Mutating a nanobody against a carboxypeptidase regulatory-like domain

The surface covered by this nanobody combined exposed strands with neighbouring loops, offering backbone edges, hydrophobic side chains and charges of both signs. It belonged to a carboxypeptidase regulatory-like domain-containing protein from Planctomycetaceae. All structures and binding changes described here were computed predictions, with none observed in an experiment.

Target sequence: MYLMSRQFCFMAIMLGASLCLPACSQQTGPERFRVSGTVTYEGEPVPAGSISFEPDSSKGNSGPGTLVEIHDGKFDTGTRKGVIEGAMIARIIGYDGVKLPESDLGKTIFPQKSVSLELPAEDSTQDIELTADK

Starting nanobody: QVQLVESGGGLVQPGGSLRLSCAASGFISNFKYLGWYRQAPGKQRELVARFTSGGSIEYADSVKGRFTISGDNAKNTVYLQMNSLKPEDTAVYYCNAVLYVEGSPNVYDMYWGQGTQVTVSS

Predicted starting complex, target first:
Amino acid sequence: MYLMSRQFCFMAIMLGASLCLPACSQQTGPERFRVSGTVTYEGEPVPAGSISFEPDSSKGNSGPGTLVEIHDGKFDTGTRKGVIEGAMIARIIGYDGVKLPESDLGKTIFPQKSVSLELPAEDSTQDIELTADK
Amino acid sequence: QVQLVESGGGLVQPGGSLRLSCAASGFISNFKYLGWYRQAPGKQRELVARFTSGGSIEYADSVKGRFTISGDNAKNTVYLQMNSLKPEDTAVYYCNAVLYVEGSPNVYDMYWGQGTQVTVSS
């Protein structure tokens, strides 16, 4: 039947055409950008923790937040998922990285910090330097 | 995408109890973190209690032994039982969900509820 031959031709074309992947990469959702960088506290790399990038609604930004893990003072959202552009409040939690029965990352090493940022409409580096006073 | 709605806040006397609920729409069972934060006037939002994906529960030191987090997967709901309430527990309580993003192992989508007010005063 012509339905079977059409389905077979579509499957064969799809297998051959799948070697041309650029069209599949163009079907992503709203544009997001890679954000990477370092996090220090009193000059030392933060061993473990997280940064939450929350759109700053007081400055007109909106959308869901993004959380990225800190490993050995570094973070990287990668290229598959990033952060939207615009005004952000970055909230940072840091841990000593010494696993405890009740905490995989250990104890907090400072009170939660907040930093105001402006993220560009492109991949960027954001190096965050925290101190006890700030 | 995901919406979180808190309920159960109110005015209570010191030593009293409240139970907060957070109902999720589009709730994803494979979360990284799921739990509760609070923000008192003039202070930053702080962790109260959360589940981790490894099955552990984290509590703030100030609430250990008094607060209990629990969940009902069938109702897509997380709870915070608050006992022996103190004036220092007065805050807006927020539900928080941190969800895995496919293909991005160190990056997560983060959602907050609108908050529910808890006031502890005589």

Numbering runs sequentially along each chain. Residues labelled "target" belong to the target, and all others to the binder. At the start, the binder's CDR3 loop paired its backbone with target G65, L67 and E69, while K32 formed a salt bridge with target E69. Each step was compared with the reference, meaning the best design up to that point.

The first step was Y108->V, and predicted affinity fell sharply from that of the reference. In CDR3, Y108 had paired with the backbone of target L67, rested against target L67 and E69, and hydrogen-bonded to the latter. The variant yielded no reliable pose. Valine probably lacked the reach to replace the ring and its hydroxyl.

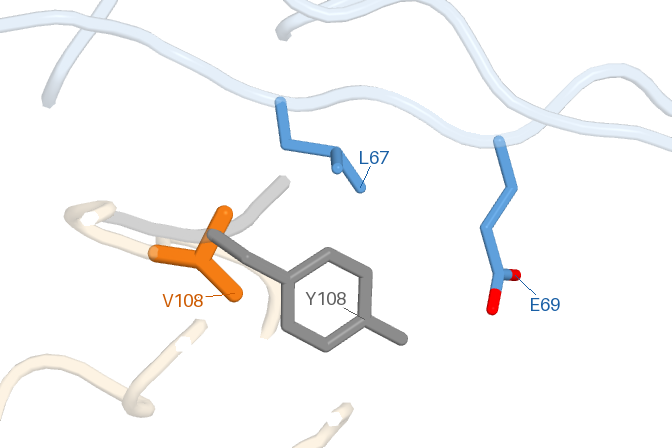
Y108->V beside target L67 and E69, with the old side chain gray, the new one orange and target residues blue. Each close-up shows one of several predicted models, with close polar atoms joined by dashes; the discussion ignores those that don't recur across predictions.

With S104->E, N106->D and M110->E together in CDR3, modelled affinity seemed higher, and this variant became the reference. S104 had only grazed the target, whereas E104 lay against target R80 and hydrogen-bonded to its backbone. D106 kept the backbone bond to target E69 and added a hydrogen bond to target H71, despite bringing like charges together. E110 traded methionine's packing on target S52 and L67 for a hydrogen bond to that serine, and framework R45 gained a salt bridge with target E54. New polar contacts may have helped, but no mutation could be credited alone.

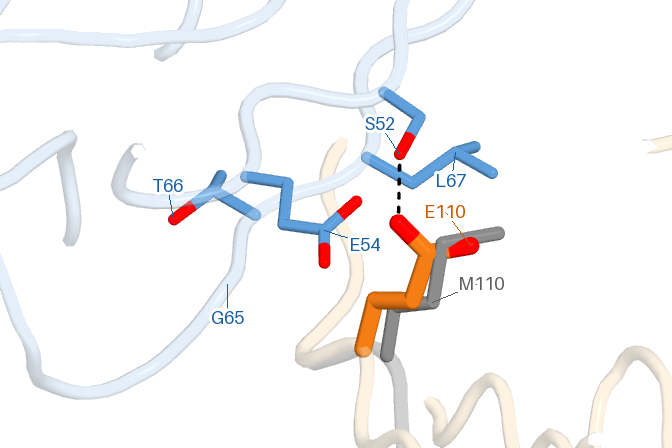
M110->E with target S52, E54, G65, T66 and L67.

The computed effect of V107->S on target engagement was a large reduction. Both side chains touched target T77 from CDR3, though framework W112 lost its packing on target E54. The contacts explained little, but serine may have offered too little nonpolar surface or favored an extended backbone less than valine did.

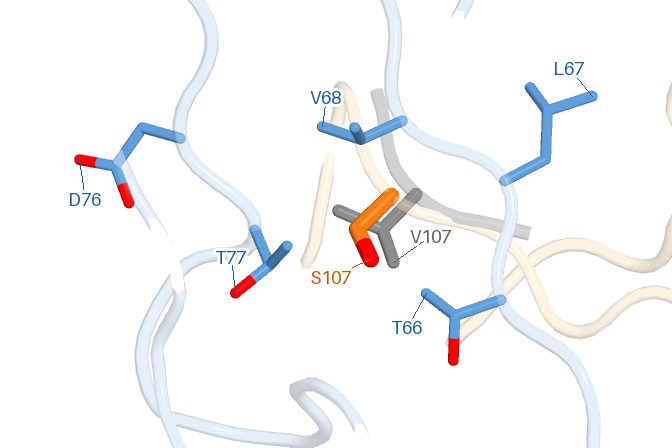
V107->S near target T66, L67, V68, D76 and T77.

The pair D106->N and E110->F amounted to a major downgrade in predicted binding. N106 kept its bonds to target E69 and H71 without the charge repulsion. F110 spread over target S52, G65, T66 and L67 but gave up the hydrogen bond to the serine, and R45 lost a backbone hydrogen bond with target Q112. The ring may have fitted poorly here, although the accompanying mutation left that uncertain.

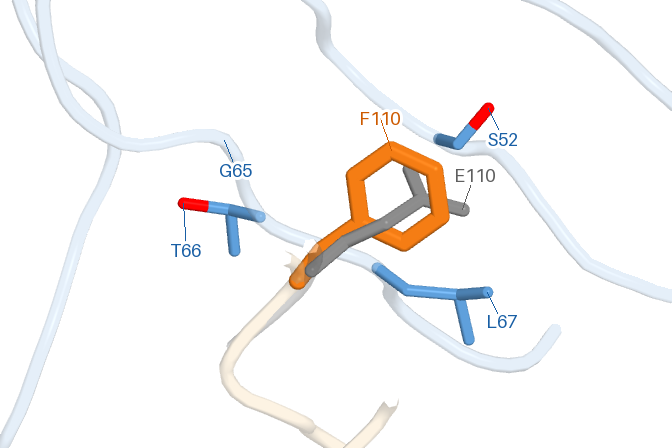
E110->F with target S52, G65, T66 and L67.

In the model, P105->F with D109->H appeared to compromise binding severely. Neither residue at CDR3 position 105 made lasting contact. D109, however, had formed salt bridges with target R32 and K81, and histidine merely leaned on the arginine. Losing the negative charge was a plausible cause, though removing proline could also have loosened the loop.

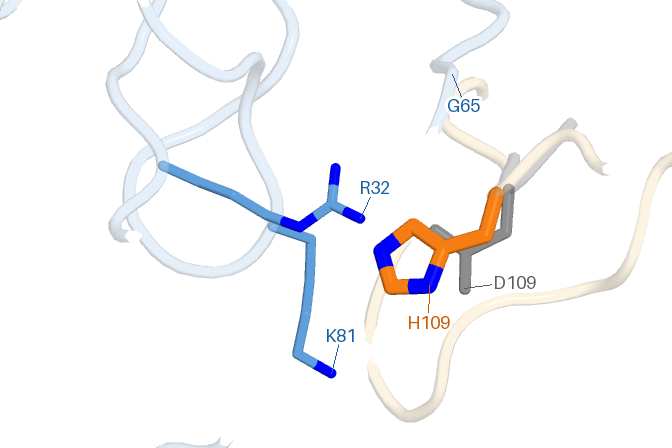
D109->H near target R32, G65 and K81.

Following E104->Q, D106->E and Y108->M, predicted affinity dropped far below that of the reference. The backbone pairing survived, as did packing on target L67 and E69. What disappeared were the hydrogen bonds from position 104 to target R80, from 106 to target H71 and from the tyrosine to target E69. Similar side chains apparently could not supply the same polar geometry, but their individual costs were unresolved.

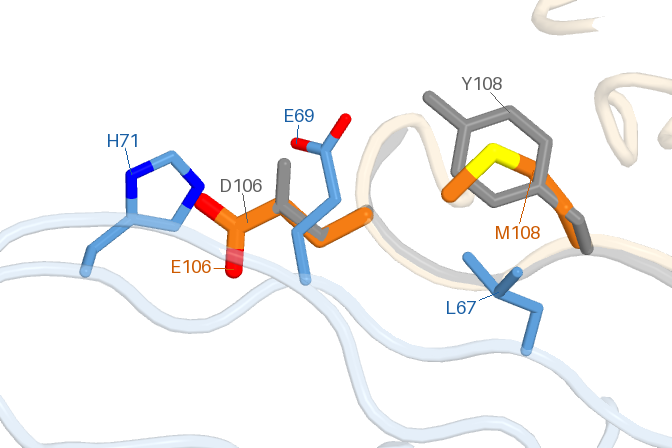
Y108->M and D106->E beside target L67, E69 and H71.

The V98->Y variant seemed to have much lower affinity in the calculation. At the base of CDR3, tyrosine retained valine's contact with target L67 and added a hydrogen bond to target S52. Elsewhere, Y33 reached target L67 and E58 reached target Y95, but E110 now lay near the like charge of target E54, and W112 lost its packing there. The larger ring may have shifted its neighbours unfavorably.

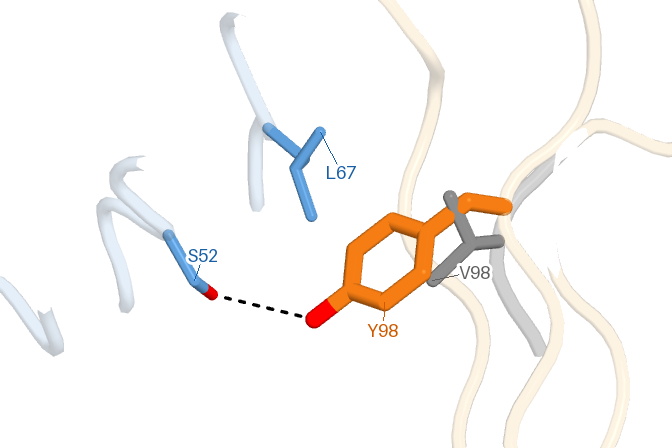
V98->Y with target S52 and L67.

For E102->T combined with V107->M, modelled target engagement was greatly reduced. In CDR3, E102 had only brushed target R80, while V107 had sat against target T77. No dependable pose emerged, so new contacts could not be read. Together with the serine result, this hinted that position 107 preferred valine's compact, branched shape.

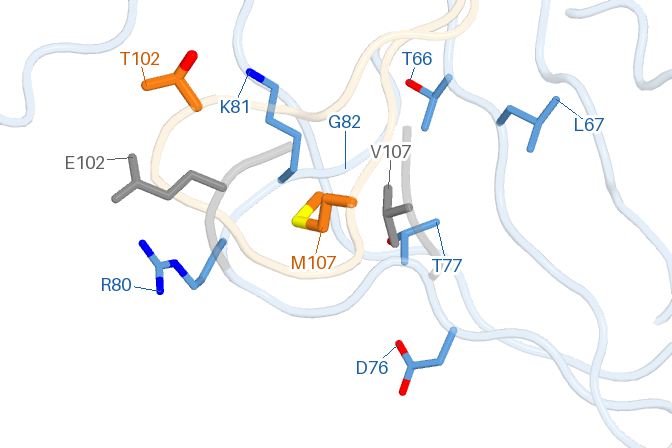
V107->M and E102->T laid onto the reference pose, near target L67, T77, R80 and K81.

S56->L with Y100->P counted as an upgrade to predicted binding, and both were carried forward. In CDR2, serine had made no steady contact, whereas leucine reached target S103 in a loop. Position 100 in CDR3 had no persistent contact before or after, so any benefit from proline was probably indirect, perhaps through stiffening. Y33 also settled on target L67 and E58 hydrogen-bonded to target Y95, while W112 lost its packing on target E54.

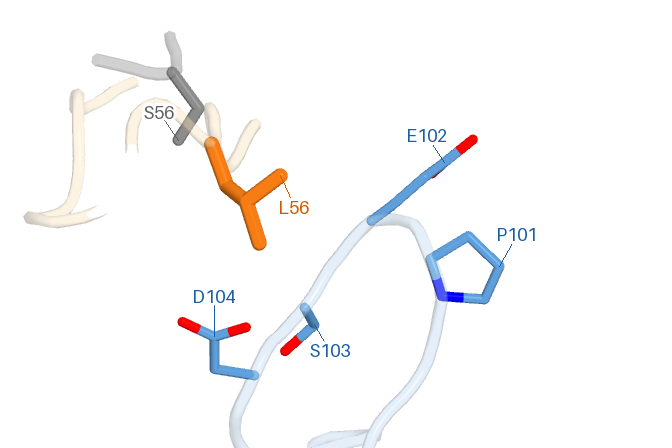
S56->L beside target P101, E102, S103 and D104.

According to the calculation, L56->G appeared to weaken binding. Glycine lost leucine's contact with target S103 and may also have made CDR2 more flexible. This supported a contribution from leucine, without showing whether P100 had helped too.

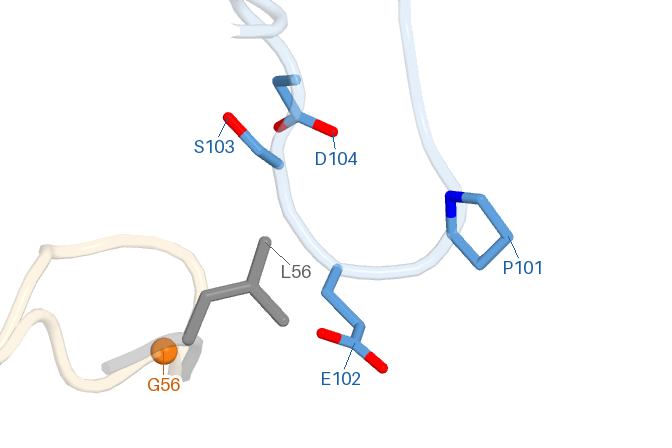
L56->G beside target P101, E102, S103 and D104.

After Y108->K, computed affinity decreased steeply. Lysine preserved the backbone bond and packing with target L67, and replaced the ring's packing on target E69 with a salt bridge. That charge pairing looked attractive, yet a flexible chain was evidently a poor substitute for a broad aromatic surface.

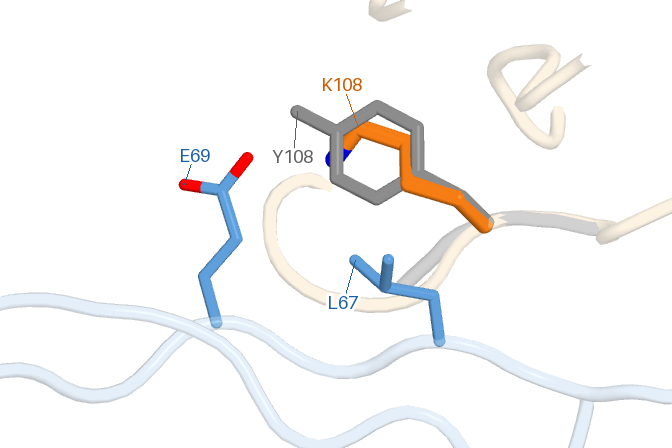
Y108->K with target L67 and E69.

The E110->T variant seemed to have higher modelled affinity, and it became the new reference. Threonine gave up the hydrogen bond to target S52 but kept the backbone pairing with target G65. It added hydrogen bonds to target E54 and the target G65 backbone, and nestled against target E54, T66 and L67. W112 also hydrogen-bonded to target E54, while Q44 met target S114 and L56 met target E102. A small, neutral hydrogen-bond donor probably suited this spot beside an acid better than glutamate did.

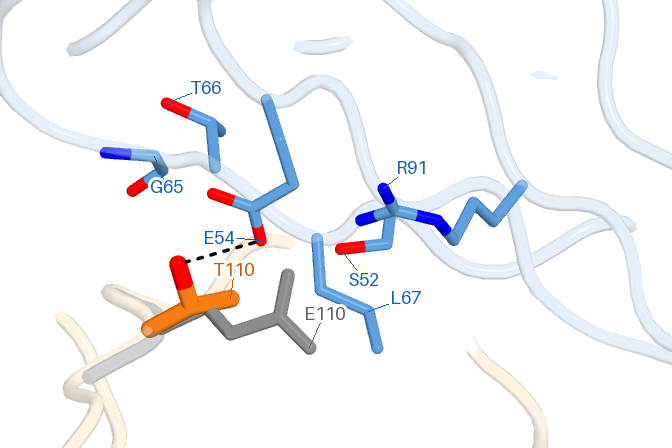
E110->T among target S52, E54, G65, T66, L67 and R91.

The predicted effect of Y33->V was a heavy loss of target engagement. From CDR1, tyrosine had covered target L67, which the shorter valine no longer reached. T110 also lost contact with target T66, suggesting that the ring supported the surrounding packing.

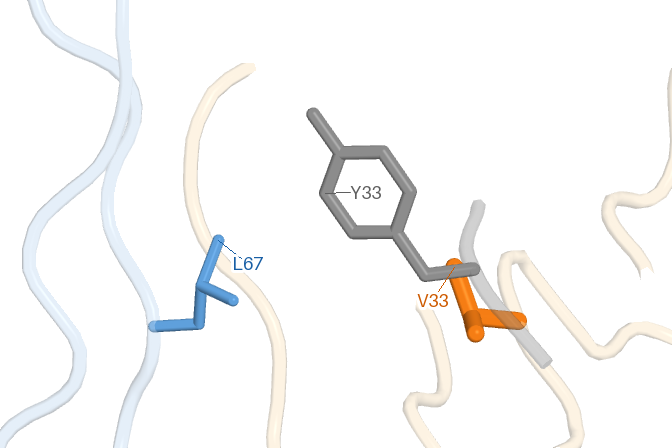
Y33->V near target L67.

Together, G103->Y, E104->P and Y108->L represented a large downgrade in expected binding. G103 had skimmed target R80, E104 had bonded to its backbone, and Y108 had lain across target L67 and E69. The variant could not be placed with confidence. Losing Y108 again was a likely factor, though replacing glycine and introducing proline could each have distorted CDR3.

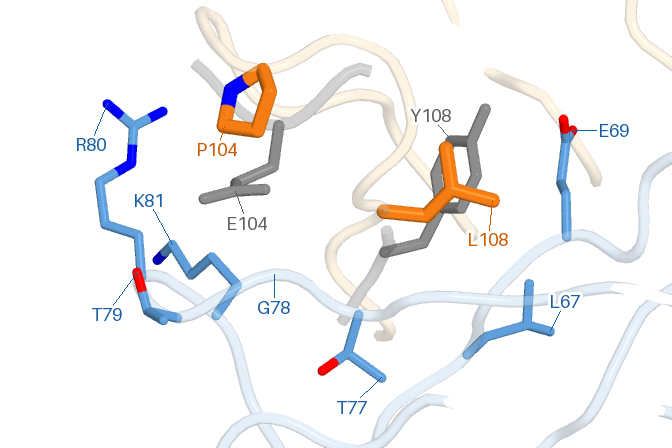
Y108->L and E104->P near target L67, E69, T77, R80 and K81.

In the prediction, R50->Q with E58->T appeared to impair binding. Both original CDR2 residues had hydrogen-bonded to target Y95, and E58 had also packed against it. Neither shorter replacement held a contact. W112 gained packing on target R91, and R45 moved away from that like charge, but these changes apparently did not compensate.

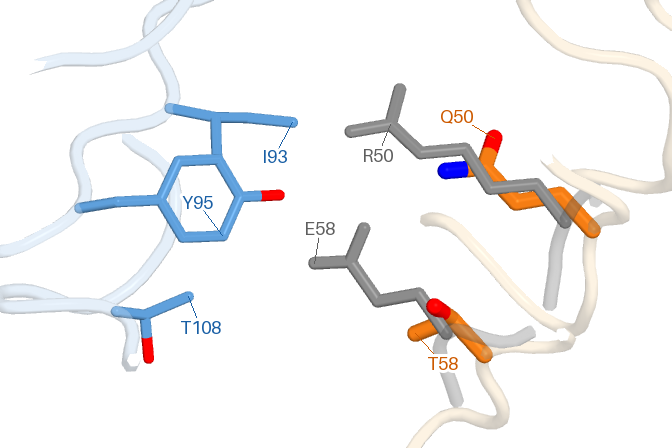
E58->T and R50->Q near target I93, Y95 and T108.

The best design overall was the one reached with E110->T. It carried S56->L, Y100->P, S104->E, N106->D and M110->T relative to the start, and was predicted to bind far better, with a confidently modelled interface.

Final nanobody: QVQLVESGGGLVQPGGSLRLSCAASGFISNFKYLGWYRQAPGKQRELVARFTSGGLIEYADSVKGRFTISGDNAKNTVYLQMNSLKPEDTAVYYCNAVLPVEGEPDVYDTYWGQGTQVTVSS

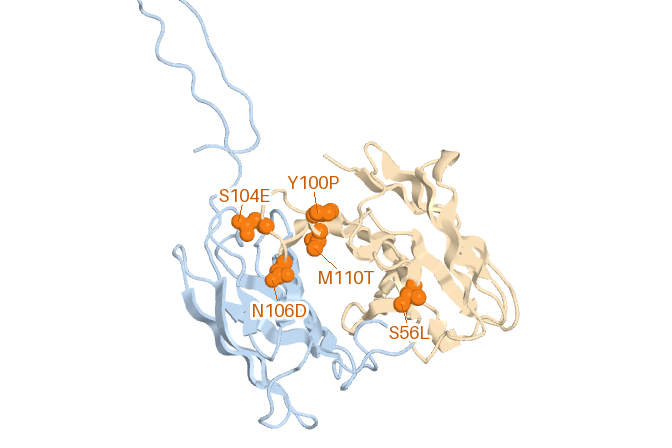
The final complex, with the target pale blue, the binder pale orange and side chains differing from the start as orange spheres.

For this target, the predictions favored a CDR3 whose positions 106, 108 and 110 paired with the backbone of target E69, L67 and G65. Around that pairing, they preferred tyrosines at 33 and 108 and a compact valine at 98 to cover target L67, valine at 107 against target T77, and threonine at 110 beside target E54. Leucine at 56 usefully extended the interface to the loop around target S103.

With less certainty, because these residues changed only in groups, the predictions favored D109 for target R32 and K81, E104 for target R80, D106 for target H71, and long polar side chains at 50 and 58 for target Y95. They argued against removing either tyrosine, changing the size of V107, and placing a bulky ring at 98 or possibly 110. An extra hydrogen bond or salt bridge did not improve predicted binding when it appeared to come at the expense of a well-fitting side chain.